The target is a hemerythrin domain-containing protein from Marinobacterium.

Target sequence: MKRVPQLRDLSDDHHQGLVLARKAKMAALGQKEPCGPEIWAEVEAVFRRELEPHFEIEESFIAEPLRAAGESQLAQRLCDEHEALRQYLMPGHPRTLDDLRLFGELLQQHIRFEERELFQVAQHKLTSEELGAVAQACHDRDRET

Starting binder: MSEIGALIRYFRRRAAGFRDRREAERRYKELFHEFLESDAEDDEEELNELFEIRDDLNERFDQ

Structure prediction before any mutation:
């Protein structure tokens, strides 16, 4: 099913997210422990630069309206998976190859959840005004970066 | 072979003839969105192919 224009920028973000997920998974398979700090530094940099702003838009402009529309379980899953991903990058979290692999797997699964379930429901349940707010938030984010 | 898998392989064969970086990148982005919107049977296989296409295009146009 075709993505509505108002969600297209968020889908665009998913390419870089899937690149990161694959890189994490492949690095975990081809490296011995301990995991090199360069891989985790790259994961952290890409996550902070690309994924965190993406997550914040979804939480503010998709999750909140979906709760109001009666889709609280979808909104909760979105926010829970975002927090699970953030926890891999918290100070003190283990940085083994297994953690790198699990991070990549969760990120890929999460992106597919957003495309196959979340966005499908959001484009039908959010009003035109709410969808327009998503598009505006993406535009505002891209102007600032 | 799935419909999206067939489309991705068809694209890869056609991509060898692309001469303009901007147009090639636009067409790749369109293909990637077709994949995201699909019910691909094996995400890993299709993602691997997509990333190989991207790498091939980048290598070709960086020369």

All structures and effects here are computed predictions, and no binding has been measured.

What does F32L + E37R + S38R + L47H do to the starting design? Predicted affinity falls sharply. Originally, F32 in the binder's second helix lies against the target's H14, H15 and L18, E37 holds target K2 and R3, and L47 meets target L18. The new design cannot be placed reliably, so the loss cannot be traced to one swap.

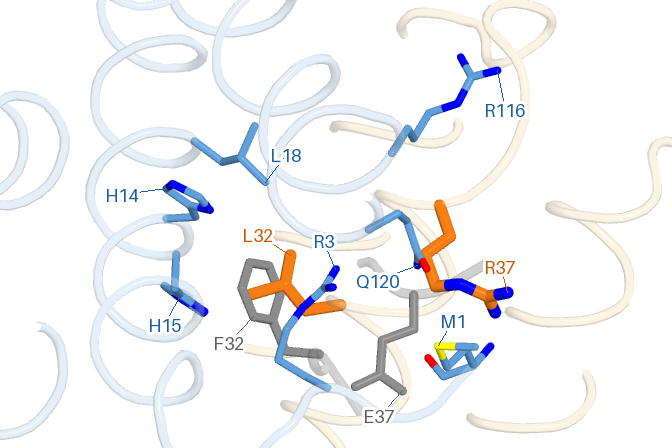
F32L and E37R near target H14, H15, L18 and R3, with old side chains gray, new ones orange and target residues blue. Dashes in these pictures mark polar contacts in a single prediction; some don't hold up in repeat predictions, and the text doesn't count them.

How does K29R + A40D + D42L + N48A fare? Predicted affinity rises. In the second helix, K29 pairs with target D12, whereas the broader charged group of R29 also reaches target D9, despite the like charge of target R8 nearby. D40 keeps a backbone hydrogen bond to target R116, and neighboring S38 gains one. L42 makes no lasting contact, and A48 gives up a hydrogen bond to target R22. The swaps share the credit, and this becomes the working design.

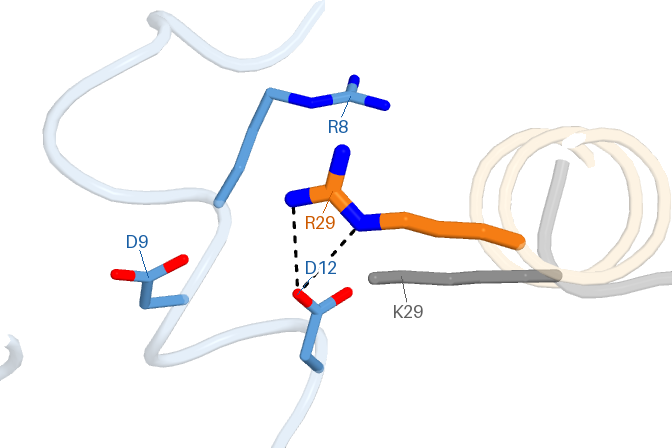
K29R beside target R8, D9 and D12.

What follows from E30N + E37Y + D39N + A48T? The predicted effect is negative. N30 loses a salt bridge to target R8, Y37 loses the hydrogen bond to target R3's backbone, and N39 loses its backbone bond to target R116. T48 bonds to target R22, but removing acids from around a basic surface may cost more.

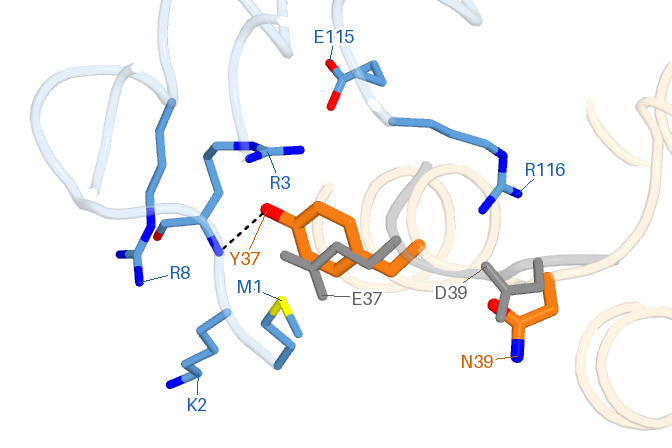
E37Y and D39N with target K2, R3, R8 and R116.

What happens with E44L + F51L, in the third helix? Predicted affinity decreases steeply. L44 trades salt bridges to the target's R22 and K25 for packing on its K25 and M26. L51 still meets target H15, L18, V19 and R22, but with a smaller side chain. Lost charge pairing, lost ring surface or both could be responsible.

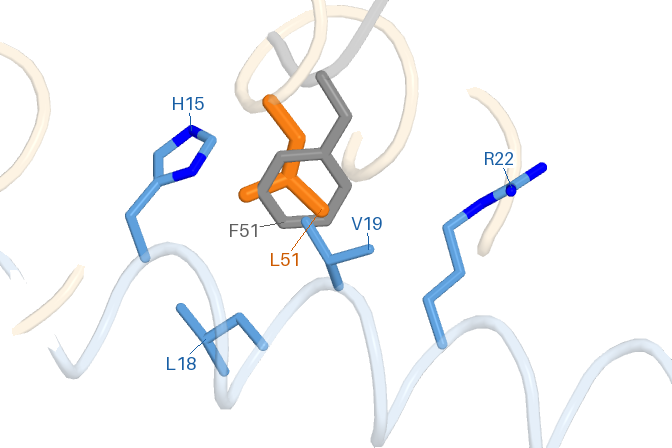
F51L against target H15, L18, V19 and R22.

And F35V + E37I, in the second helix? The predicted effect is strongly negative. F35 only grazes the target, and V35 gains a backbone bond to target R112. However, I37 leaves target K2 and R3, and binder H33 stops packing against target R8 and S11, suggesting that the helix sits less well.

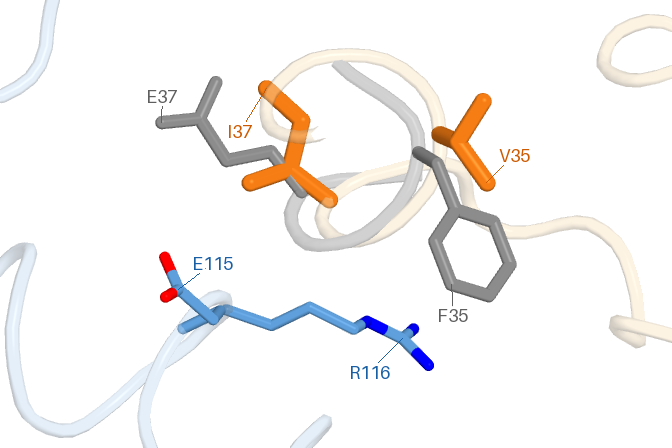
E37I and F35V near target E115 and R116, with the old binder laid onto the new pose.

Where does A6R + D20T + S38R + L42D lead? To a large fall in predicted affinity. Binder positions 6, 20 and 42 make no lasting contact before or after. In the loop, R38 loses serine's backbone bond to target R116, and its positive charge may be unwelcome there.

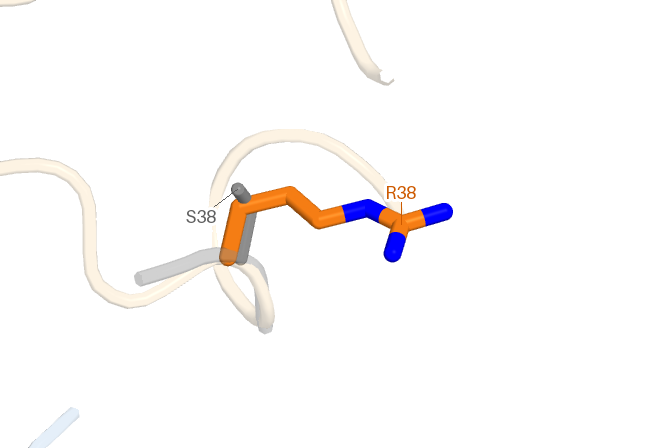
S38R, with no target residue close enough to be drawn.

What is the effect of R29I + E30D + E37R + R54Q? Predicted affinity drops a long way. I29 packs on target H15 but cannot form salt bridges to target D9 and D12. The shorter D30 no longer reaches target R8, and R37 loses hold of target K2 and R3. In the third helix, Q54 gives up arginine's hydrogen bond to target H15.

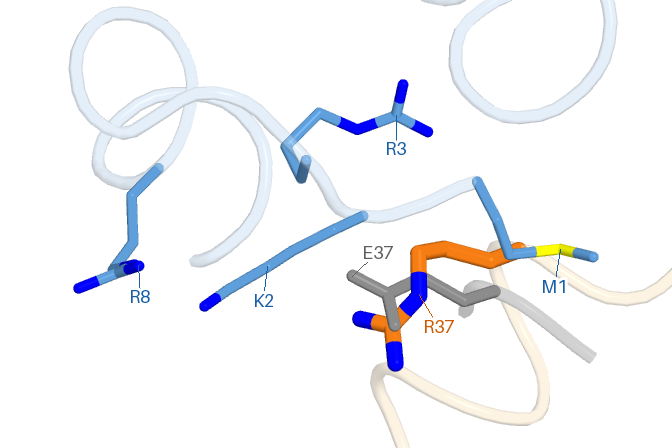
E37R near target M1, K2, R3 and R8.

How about F32L + E44R? Predicted affinity decreases greatly, and no trustworthy pose emerges. L32 removes the ring that covers target H14, H15 and L18, while R44 puts a positive charge where glutamate pairs with target R22 and K25. Either could plausibly disrupt the fit.

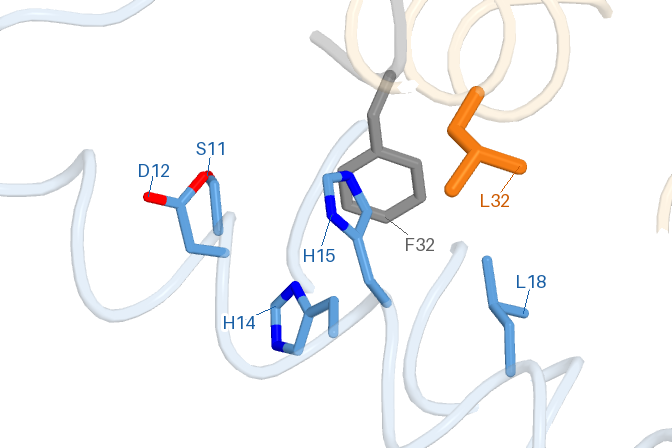
F32L near target H14, H15 and L18.

What comes of R29D + S38A + L47I + F51Y? The predicted effect is heavily negative, and the binder's placement is uncertain. D29 may repel target D9 and D12, which attract R29, and Y51 adds a hydroxyl to a ring that packs against target L18 and V19. Without a dependable pose, these explanations remain guesses.

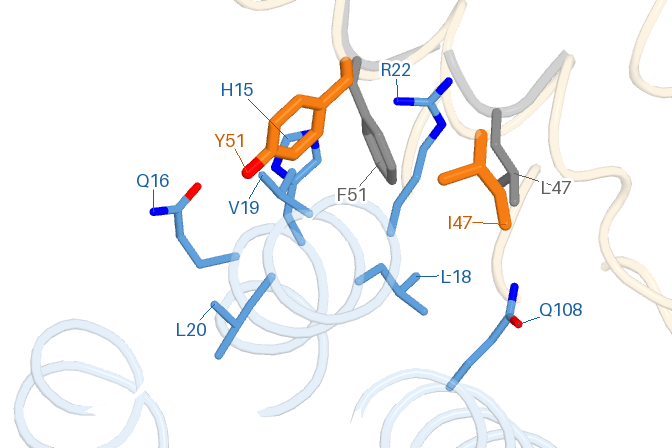
F51Y and L47I near target H15, L18, V19 and R22, with the variant laid onto the earlier design's pose.

Does R29K + L42D + E44D + R54K make a difference? Predicted affinity is about unchanged. K29 still pairs with target D12 and D44 with target K25, but their links to target D9 and R22 disappear, and K54 only brushes target H15. New salt bridges, including D42 to target R112, may compensate. The working design stays as it is.

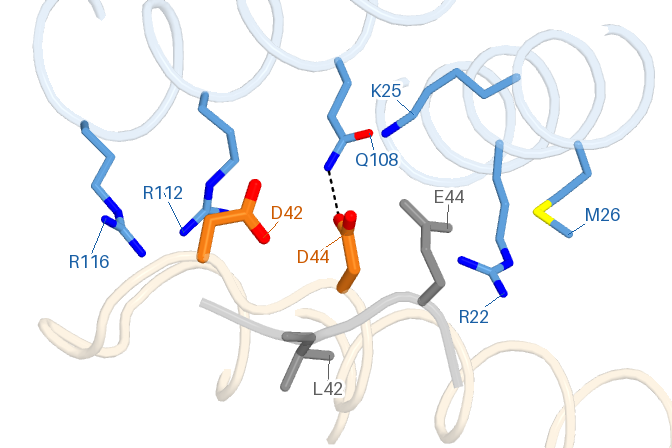
E44D and L42D near target R22, K25, Q108 and R112.

What does Y28S + H33W do in the second helix? Predicted affinity falls markedly, leaving no reliable pose. Y28 normally packs against and hydrogen-bonds to target H15, while H33 fits against target R8 and S11 and bonds to target D12. Serine may be too short for the first role, or tryptophan too bulky for the second.

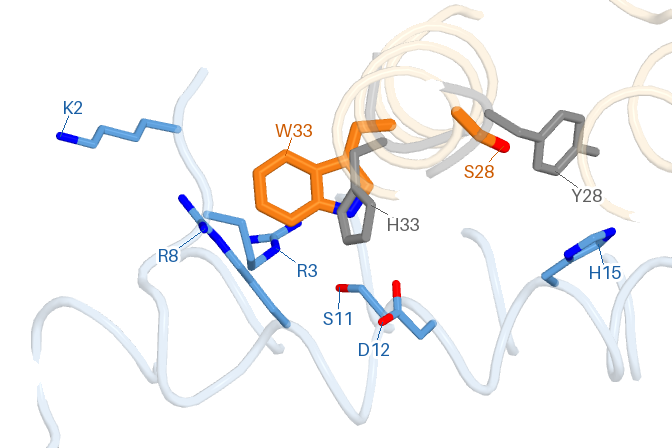
H33W and Y28S near target R8, S11, D12 and H15.

How does A6R + F35Y compare? Predicted affinity increases. R6, in the first helix, makes no lasting target contact, and Y35 merely grazes target L18, much as F35 does. The contacts do not explain the gain. Both swaps enter the working design.

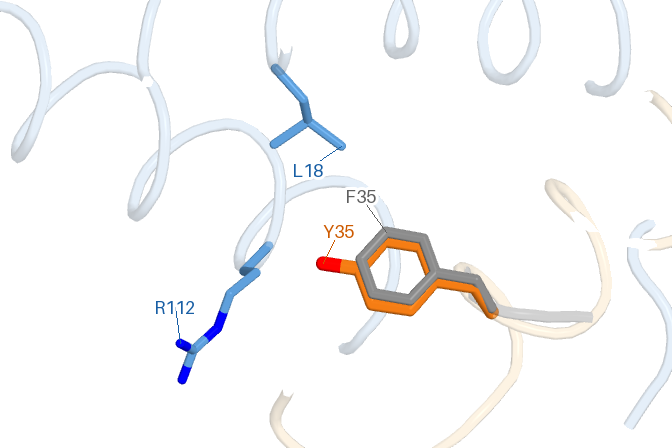
F35Y near target L18 and R112.

What happens with R29K + Y35F + S38R + D39E? Predicted affinity decreases sharply. K29 keeps the salt bridge to target D12, but F35 has no steady contact and R38 loses the backbone bond to target R116. Although E39 gains such a bond, binder D40 and E41 lose their links to that arginine, suggesting a disturbed loop.

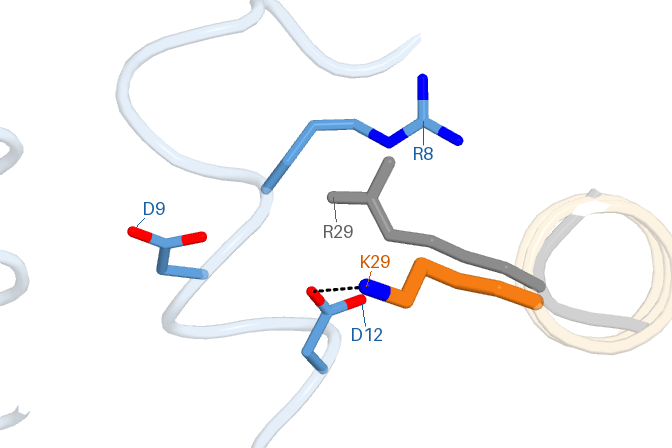
R29K beside target R8, D9 and D12.

And E41P + R54K? The predicted effect is negative. Proline removes E41's salt bridges to target R112 and R116, and binder D40 loses its backbone bond to the latter. K54 packs on target H15 without arginine's hydrogen bond. Since R54K is tolerated in an earlier combination, the loop swap is the likelier cause.

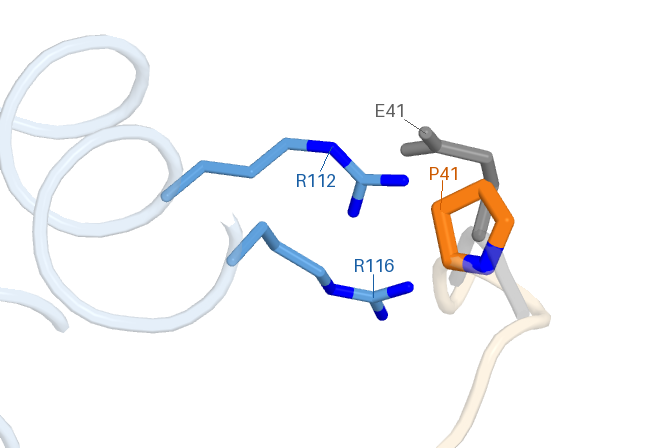
E41P near target R112 and R116.

What results from D40Y + E41Y, in the loop? Predicted affinity falls steeply. Y40 loses contact with the target. Y41 packs on target Q108 and R112 and bonds to the glutamine, but forfeits glutamate's salt bridges. Neutral rings appear to be poor substitutes for acids here.

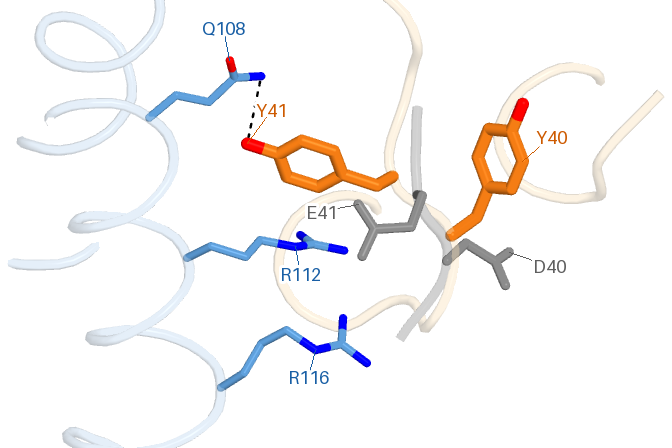
E41Y and D40Y near target Q108, R112 and R116.

How does S38R + D39E + E41P + E44D fare? The predicted effect is strongly negative. R38 and E39 make backbone bonds to target R112, but S38's bond to target R116 and E41's salt bridges are gone. The shorter D44 pairs with target K25 and no longer with target R22. Again, the loop seems to need its hold on target R116.

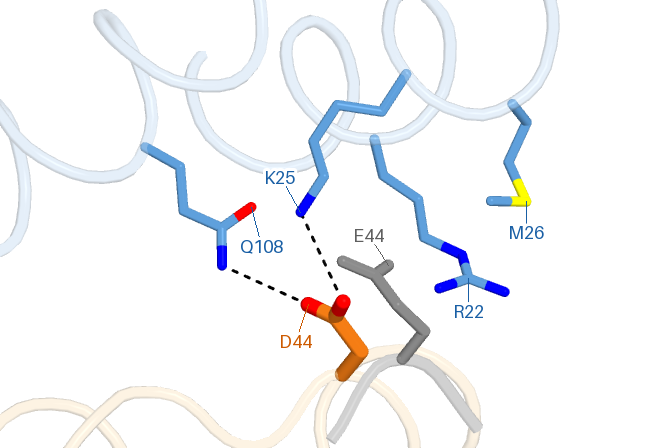
E44D near target R22, K25, M26 and Q108.

The best design overall carries A6R + K29R + F35Y + A40D + D42L + N48A. Its interface is confidently modelled, and its predicted affinity is far above the starting design's.

Final binder: MSEIGRLIRYFRRRAAGFRDRREAERRYRELFHEYLESDDELDEEELAELFEIRDDLNERFDQ

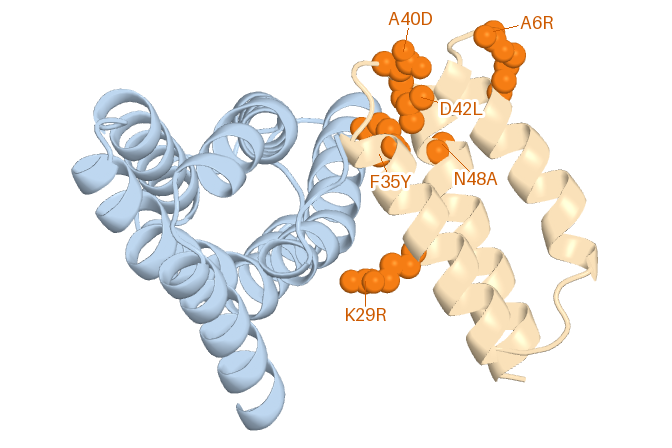
The final complex, with the target pale blue, the binder pale orange and side chains that differ from the start as orange spheres.

So what does this target want from a binder? The predictions favor aromatic rings at binder positions 28, 32 and 51, covering the patch around target H15 and L18, with R54 also bonding to target H15. They favor a positive side chain at 29 and histidine at 33, both facing target D12. Acids at binder positions 37, 41 and 44 suit the target's basic K2/R3, R112/R116 and R22/K25 sites, respectively, while binder S38 and D40 hold target R116 through backbone bonds. Because swaps are only tested in groups, each preference is an inference. The models argue against shrinking the rings, replacing those acids with neutral or positive residues, and putting arginine at 38 or proline at 41.